Client: The target is a BlaI/MecI/CopY family transcriptional regulator.

Target sequence: MKGKKVHVRLTNSELAMMQLLWEAGRPLNRAEIMEIALRDPDDPLFAKNSFHVIINNLMQYQFIAAFMNNGAGRKNARRFAPMITRNEYFAQQISTTEHYTAADIPEIVAAMFKYTKGADREELLPKIEQAVRRNSK

Starting binder: MDFLEQALRIAQQVKGQPNAYELMRDLFFEVKEEYEKQGGSFSEEAEEKVLKVLRVMAELGLA

Co-folded model of the target and the binder:
Amino acid sequence: MKGKKVHVRLTNSELAMMQLLWEAGRPLNRAEIMEIALRDPDDPLFAKNSFHVIINNLMQYQFIAAFMNNGAGRKNARRFAPMITRNEYFAQQISTTEHYTAADIPEIVAAMFKYTKGADREELLPKIEQAVRRNSK
Amino acid sequence: MDFLEQALRIAQQVKGQPNAYELMRDLFFEVKEEYEKQGGSFSEEAEEKVLKVLRVMAELGLA
Repeated sequence: MKGKKVHVRLTNSELAMMQLLWEAGRPLNRAEIMEIALRDPDDPLFAKNSFHVIINNLMQYQFIAAFMNNGAGRKNARRFAPMITRNEYFAQQISTTEHYTAADIPEIVAAMFKYTKGADREELLPKIEQAVRRNSK
Repeated sequence: MDFLEQALRIAQQVKGQPNAYELMRDLFFEVKEEYEKQGGSFSEEAEEKVLKVLRVMAELGLA
């Protein structure tokens, strides 16, 4: 990420698609996605005719990948899966703000404890260290 | 060949283990090696996308 940082803030519909895919825990085709998104007709996750725009934007951002099966050529055969986690999306939102540097990380973490009711430092600090060490190797 | 289907089968084998991503990655490379022995090819870009998806699935498999 030494080039120009691009701050990608998802629209409500794009984030709803990501949350749908994260909760699914497996790749889904269009029919499966639309069944979930339109399950409550009074409260759809996003409009039926927004599917292609949402998918194309998320693929352009590199947040999802599309995979073809052996029966290539069927549009409902493409399956979509997330390439980032929800926590990585949140970290990206923070780390792509203007003037952000690595020196900000300790104070941001401290502020998370300040604003998180019931956060137990003795429980969470070792888990934070473990997570950082797991990802640095 | 549908490497995403292979990744899903691998993910089910290691679901819930503390080193699930590393196991999925290692098993994926075994499948890839066998595929390449049989004359297949697999681009670096496609491999990167599969590995990113496997990492996400390993984290979500704890849910």

Consultant: All structures and outcomes here are predictions, with no experiment behind them.

Client: What happens with the binder swaps leucine 4 to isoleucine, leucine 8 to methionine, valine 56 to proline and glutamate 59 to isoleucine?

Consultant: The variant ranks worse than the start and has no reliable pose. Binder Val56, in the third helix, originally rests against the target's Pro82, Met83, Ile84 and Thr85. Proline could distort that helix, though the other swaps may contribute.

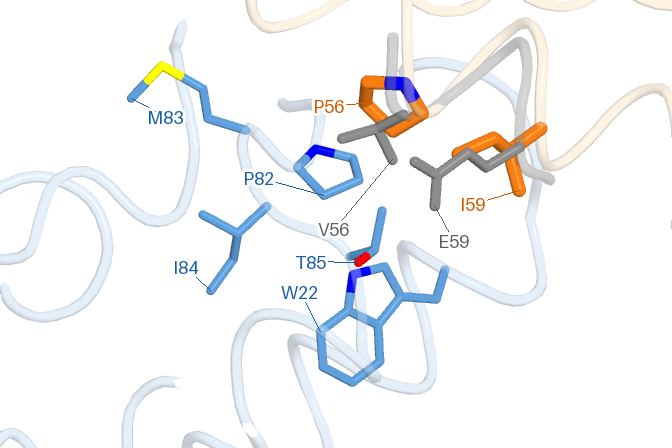
Valine 56 to proline and glutamate 59 to isoleucine, overlaid on the earlier pose near target Trp22 and Pro82 through Thr85, with old side chains gray, new ones orange and target residues blue. Each close-up shows one of several predicted models, with close polar atoms joined by dashes; the discussion ignores those that don't recur across predictions.

Client: How about glutamate 5 to glutamine, leucine 8 to tryptophan, lysine 49 to glutamine and leucine 62 to asparagine?

Consultant: This ranks better and becomes the working design. In the binder's first helix, Trp8 meets target Gly25 and Arg26, whereas leucine met Pro27, and position 5 loses target Arg79. Position 49 keeps target Ala65 and Met83, while 62 stays off the interface. The broad tryptophan ring may suit that target loop, but its effect isn't isolated.

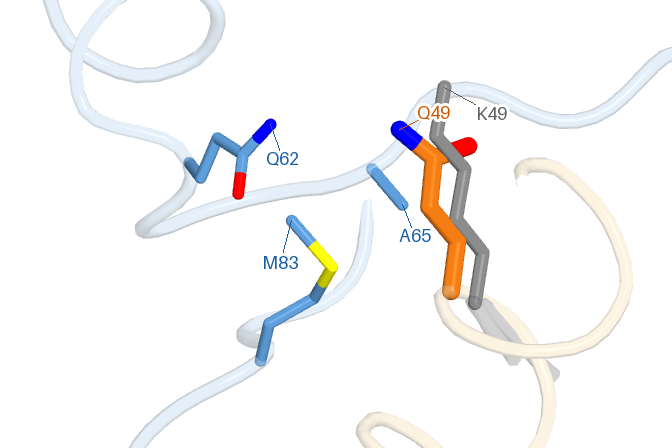
Lysine 49 to glutamine, beside target Gln62, Ala65 and Met83.

Client: And glutamine 49 to methionine with valine 56 to arginine?

Consultant: Predicted binding is far weaker, and the binder can't be placed with confidence. Long, charged arginine probably fits poorly in valine's largely nonpolar site, although methionine could also matter.

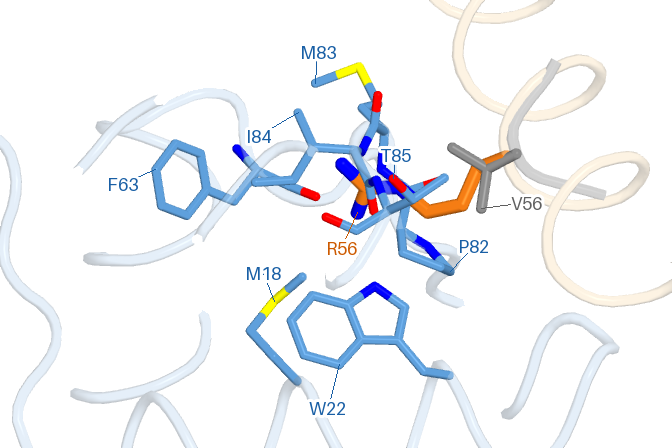
Valine 56 to arginine, overlaid on the earlier pose near target Met18, Trp22, Phe63 and Pro82 through Thr85.

Client: What does leucine 4 to asparagine do alone?

Consultant: It ranks worse. Binder Leu4 touches target Pro27 and Phe67, while asparagine keeps only Phe67. Binder Trp8 picks up Pro27, but these two nonpolar rings appear to prefer a hydrophobic partner at position 4.

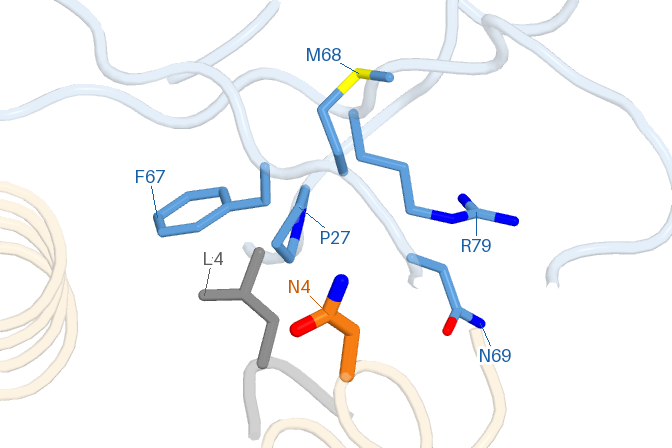
Leucine 4 to asparagine, with target Pro27, Phe67, Met68, Asn69 and Arg79.

Client: What about valine 56 to lysine and glutamate 59 to lysine?

Consultant: That pair ranks far worse, with no dependable pose. Binder Glu59 touches target Thr85 and lies near the similarly charged Glu88, so reversing its charge looks attractive. Any benefit is plausibly overwhelmed by putting a charge in valine's snug site.

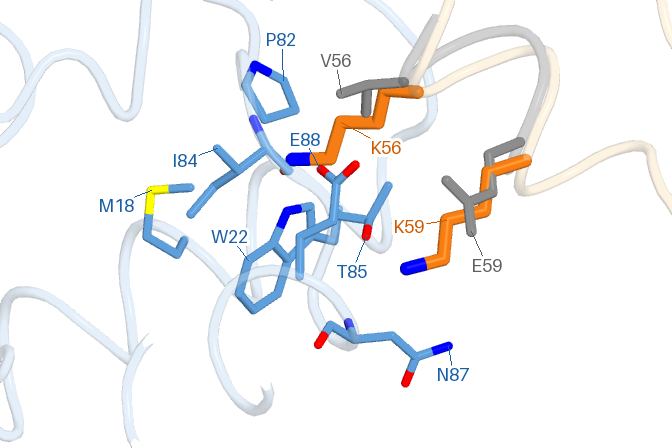
Valine 56 to lysine and glutamate 59 to lysine, overlaid on the earlier pose near target Trp22, Pro82, Thr85 and Glu88.

Client: And glutamine 49 to asparagine?

Consultant: Predicted binding is about the same, so glutamine stays. The shorter side chain keeps target Met83 but loses Ala65, while binder Trp8 gains a hydrogen bond to the target's Gly25 backbone. These changes may offset each other.

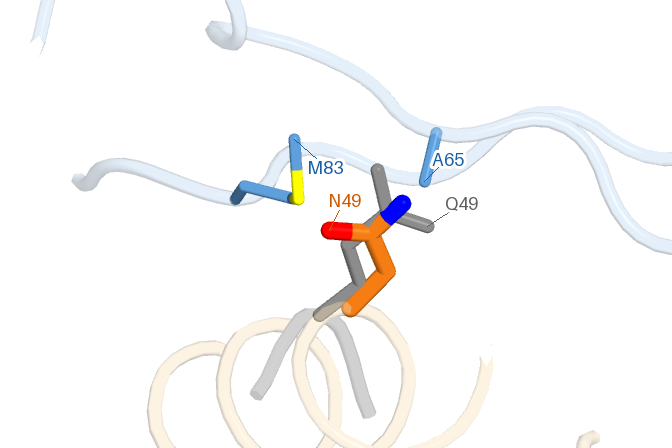
Glutamine 49 to asparagine, beside target Ala65 and Met83.

Client: How does methionine 57 to tyrosine fare?

Consultant: Predicted binding is stronger, and tyrosine joins the working design. Methionine makes no lasting target contact from this third-helix position, whereas tyrosine lies against the target's Gly25, Arg26, Pro27 and Pro82. Its ring likely helps by filling space between two target loops, where prolines offer good surfaces for aromatic packing.

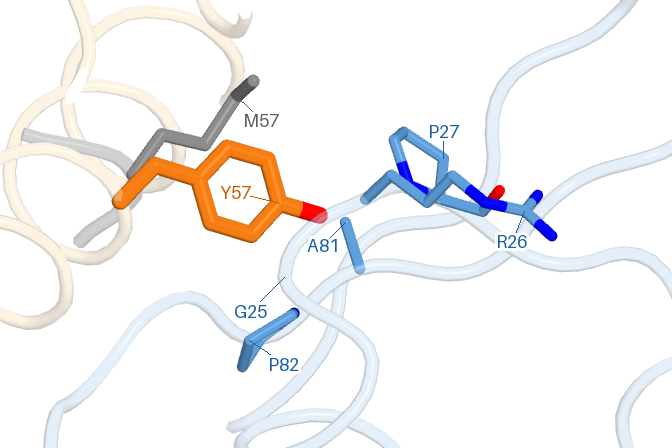
Methionine 57 to tyrosine, among target Gly25, Arg26, Pro27, Ala81 and Pro82.

Client: What comes of glutamine 12 to isoleucine with arginine 55 to lysine?

Consultant: The variant ranks better, and both swaps carry forward. Position 12 trades a hydrogen bond to the target's Gly25 backbone for packing against Arg26. Position 55 gives up a hydrogen bond to the target's Met83 backbone and a salt bridge with Glu88. Isoleucine's packing may compensate, but the contacts don't fully explain the gain.

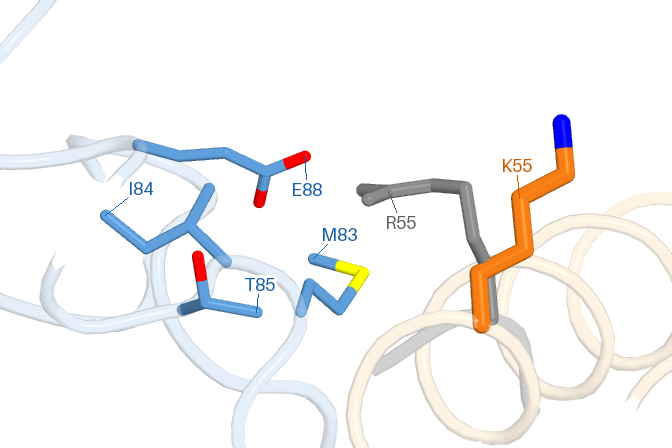
Arginine 55 to lysine, near target Met83, Ile84, Thr85 and Glu88.

Client: And glutamine 13 to lysine?

Consultant: The ranking is essentially unchanged, and the swap isn't kept. Neither side chain holds a target contact. Elsewhere, binder Asp2 reaches target Asn69 and binder Lys15 hydrogen-bonds to the target's Gly25 backbone, without evident benefit.

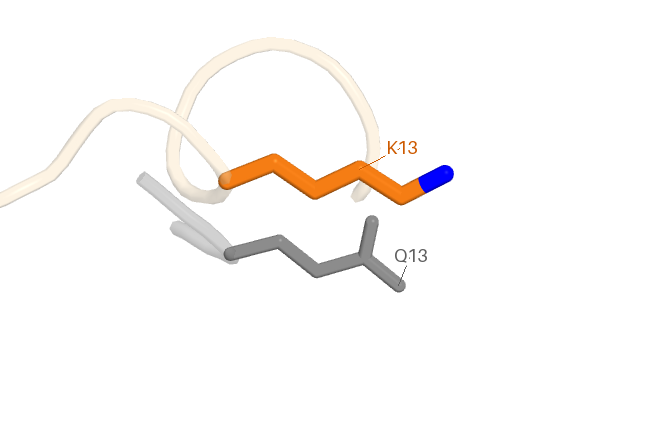
Glutamine 13 to lysine, with no target residue close enough to draw.

Client: What about isoleucine 12 to tyrosine plus glutamate 59 to serine?

Consultant: Predicted binding is much weaker. Tyrosine loses isoleucine's contact with target Arg26, and serine only grazes target Thr85, where glutamate packed. The lost packing may outweigh any relief from repulsion by target Glu88.

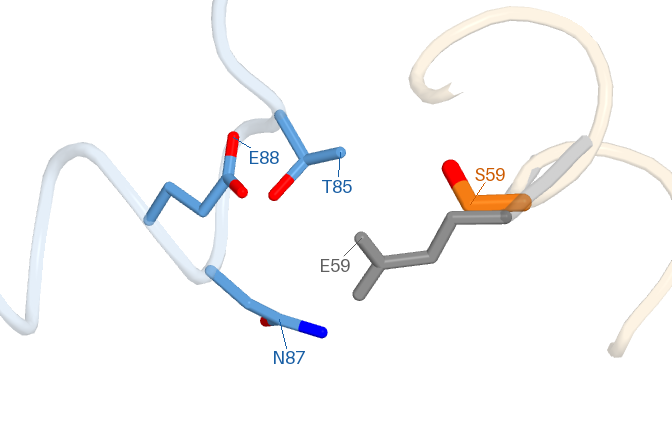
Glutamate 59 to serine, near target Thr85, Asn87 and Glu88.

Client: And valine 56 to isoleucine with tyrosine 57 to arginine?

Consultant: This ranks far worse, and no trustworthy pose emerges. Arginine removes the ring bridging the target's loops, while isoleucine may crowd valine's site. Either could be responsible.

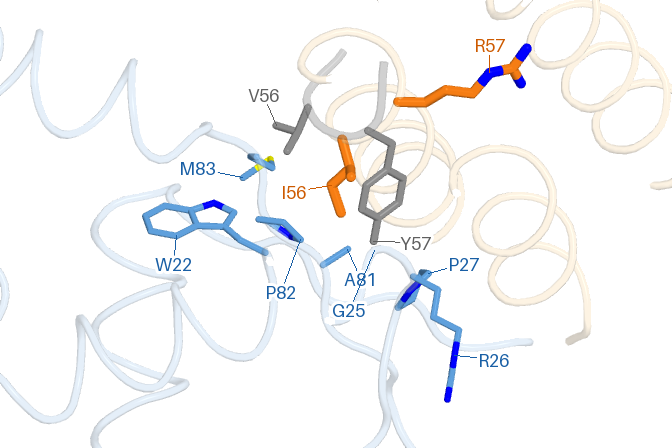
Valine 56 to isoleucine and tyrosine 57 to arginine, overlaid on the earlier pose near target Trp22, Arg26, Pro27, Pro82 and Met83.

Client: How do lysine 15 to arginine and tyrosine 35 to valine do?

Consultant: Together they rank far worse. Binder Tyr35, in the second helix, hydrogen-bonds with target Asn70, including its backbone, and valine loses that link. Binder Arg15, in a loop, gains a bond to the target's Gly25 backbone, and the binder's Met1 backbone bonds to target Asn70, but these apparently don't compensate.

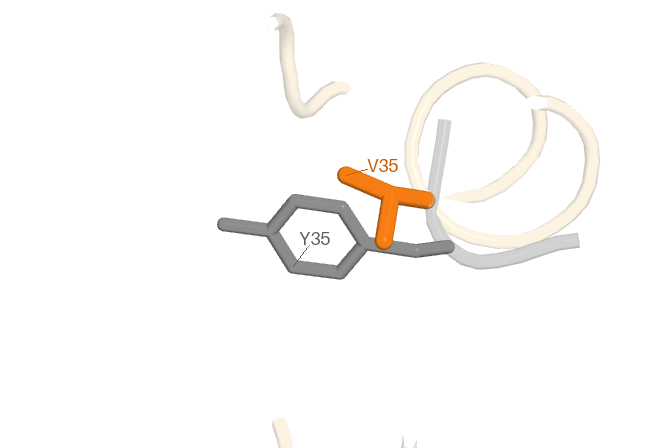
Tyrosine 35 to valine, with the old binder overlaid on the new pose and no target residue close enough to draw.

Client: What about isoleucine 12 to asparagine and glutamine 49 to leucine?

Consultant: Predicted binding is far weaker, with the binder's placement uncertain. In the working design, Ile12 touches target Arg26, and Gln49 touches target Ala65, Phe67 and Met83. Asparagine may pack less well, or branched leucine may fit awkwardly.

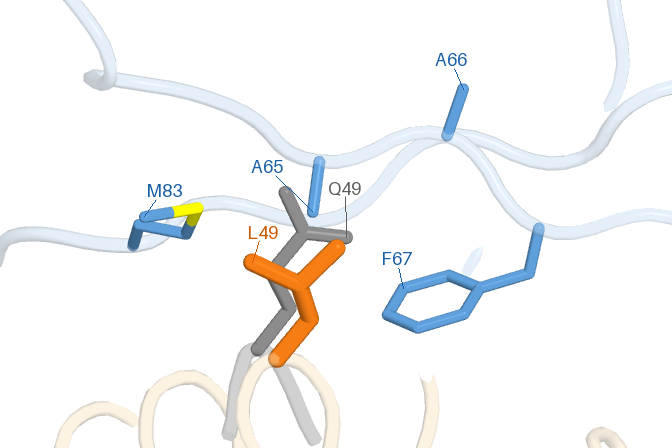
Glutamine 49 to leucine, near target Ala65, Ala66, Phe67 and Met83.

Client: And glutamine 5 to aspartate with glutamate 30 to lysine?

Consultant: This variant ranks better, so both enter the working design. Binder Gln5 hydrogen-bonds to target Arg79; aspartate forms a salt bridge with it and a hydrogen bond to target Asn69, which binder Asp2 now also touches. Charge pairing is a plausible reason. Position 30 has no steady target contact either way, though an indirect effect remains possible.

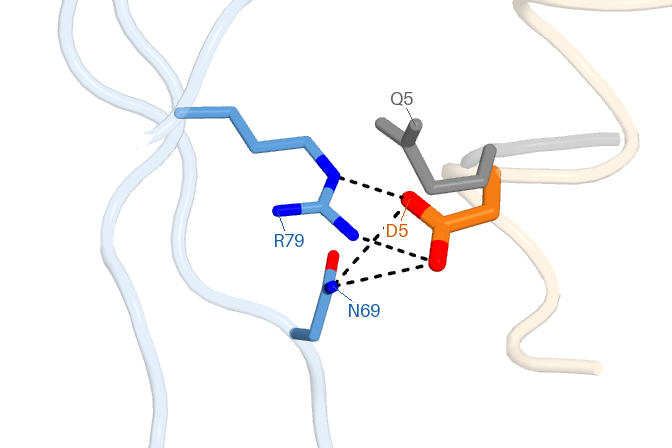
Glutamine 5 to aspartate, beside target Asn69 and Arg79.

Client: What follows from phenylalanine 3 to valine plus glutamine 13 to lysine?

Consultant: Predicted binding is much weaker. Neither position engages the target, yet binder Asp2 loses target Asn69 and Asn70, and binder Trp8 loses target Phe67. Since the lysine swap alone is neutral in an earlier design, binder Phe3 may be supporting the first helix's position.

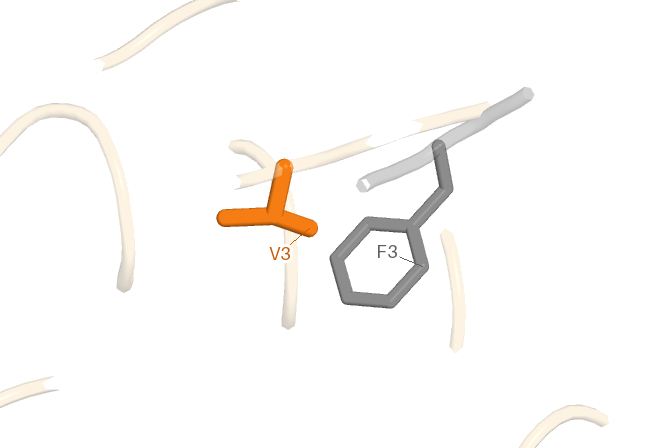
Phenylalanine 3 to valine, with the old binder overlaid on the new pose and no target residue close enough to draw.

Client: How about isoleucine 12 to aspartate, tyrosine 35 to phenylalanine, valine 50 to isoleucine and lysine 52 to leucine?

Consultant: The combination ranks far worse. Aspartate loses target Arg26 despite their opposite charges, and phenylalanine, lacking tyrosine's hydroxyl, merely brushes target Asn70. Positions 50 and 52 keep target Phe67 and Met83 respectively, though binder Gln49 loses Phe67. The losses at 12 and 35 are plausible causes, but neither is isolated.

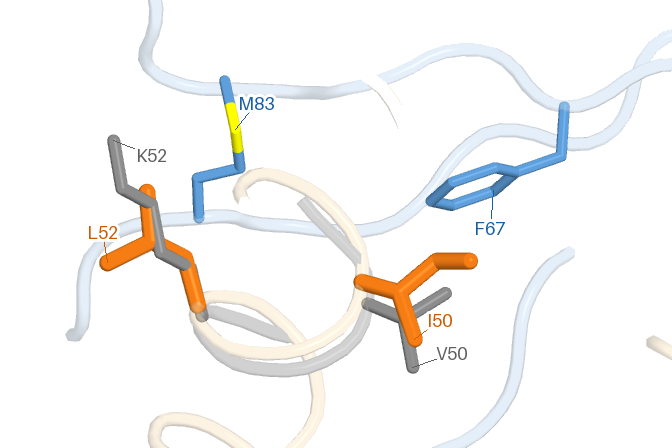
Lysine 52 to leucine and valine 50 to isoleucine, beside target Phe67 and Met83.

Client: And phenylalanine 3 to valine with lysine 52 to asparagine?

Consultant: It ranks far worse. Position 52 still touches target Met83, but binder Asp2 loses target Asn69 and Asn70, and binder Tyr35 loses its Asn70 bond. This again suggests an indirect role for binder Phe3, without proving it.

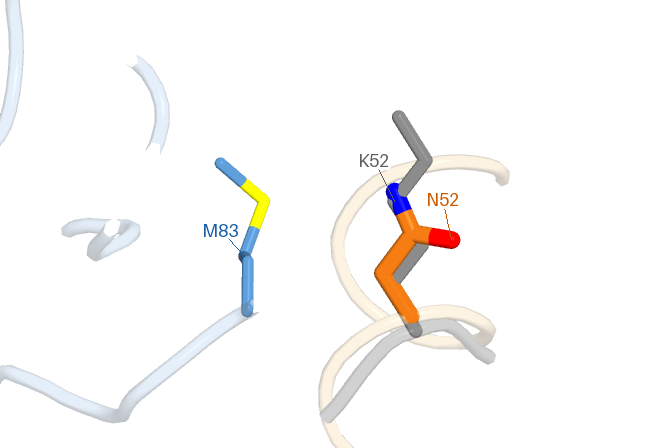
Lysine 52 to asparagine, beside target Met83.

Client: What about lysine 52 to glutamine and tyrosine 57 to histidine?

Consultant: Predicted binding is far weaker, with no convincing pose. Binder Tyr57 spans two target loops and, in the working design, hydrogen-bonds to the target's Arg26 backbone. Smaller, more polar histidine may fill that space poorly, while glutamine could disturb packing against target Met83.

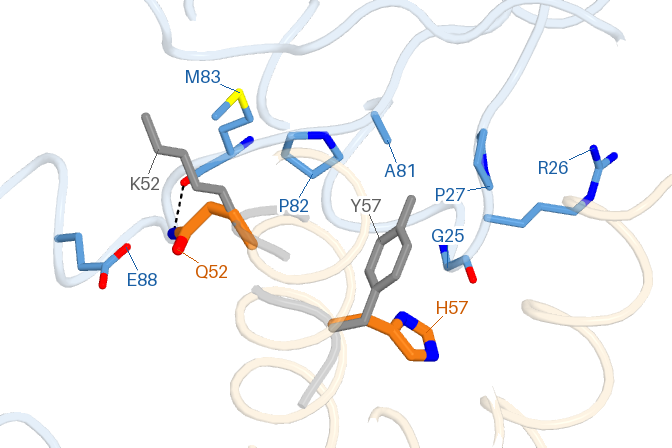
Tyrosine 57 to histidine and lysine 52 to glutamine, near target Gly25, Arg26, Pro27, Pro82 and Met83.

Client: And aspartate 2 to asparagine, tryptophan 8 to glutamine, tyrosine 35 to histidine and glutamine 49 to tyrosine?

Consultant: This ranks far worse and leaves the pose unresolved. The swaps remove the binder ring lying against target Pro27 and Phe67, alter both partners of target Asn70, and add bulk near target Ala65 and Met83. Their effects can't be separated.

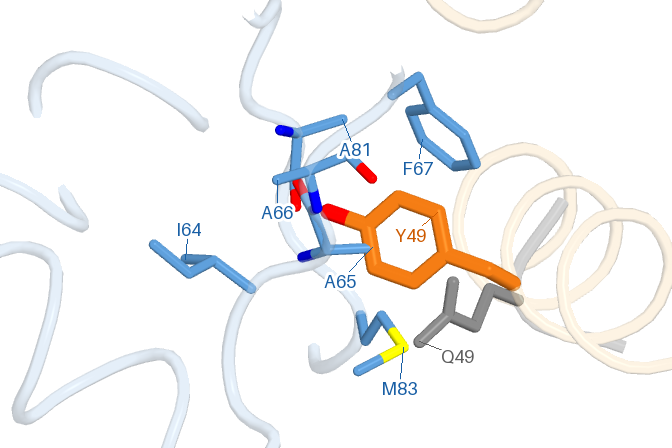
Glutamine 49 to tyrosine, overlaid on the earlier pose near target Ala65, Phe67, Ala81 and Met83.

Client: Which design is best overall?

Consultant: The working design that gains Asp5 and Lys30, which also carries Trp8, Ile12, Gln49, Lys55, Tyr57 and Asn62. It ranks far better than the start, with a confidently predicted interface.

Final sequence: MDFLDQAWRIAIQVKGQPNAYELMRDLFFKVKEEYEKQGGSFSEEAEEQVLKVLKVYAELGNA

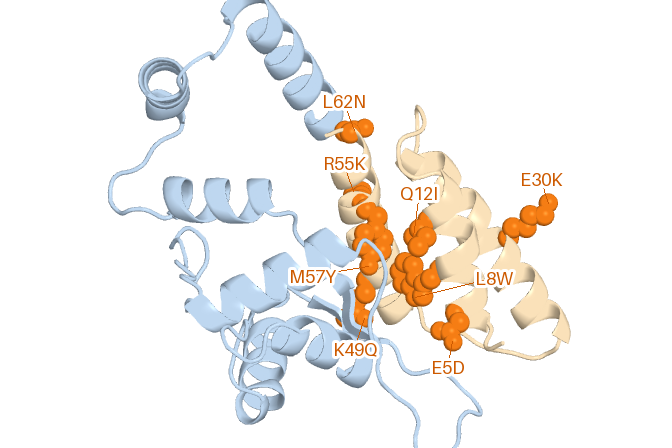
The whole final complex, with the target pale blue, the binder pale orange and side chains that differ from the start as orange spheres.

Client: What does this target want from a binder?

Consultant: The predictions favor a hydrophobic center with polar partners around it. Binder Leu4, Trp8, Val50 and Val53 gather around target Phe67, compact Val56 fits against target Pro82 through Thr85, and binder Leu60 covers target Trp22. Single swaps give the clearest support to tyrosine at 57 and nonpolar leucine at 4.

Combined swaps suggest keeping isoleucine at 12 against target Arg26, aspartate at 5 for target Arg79, and hydrogen-bonding groups at 2 and 35 for target Asn70. Position 49 accepts glutamine or asparagine beside target Met83.

With less certainty about individual causes, the predictions argue against proline or positive charge at 56, replacing the tyrosines at 35 and 57, and shrinking binder Phe3, even though it makes no steady contact with the target.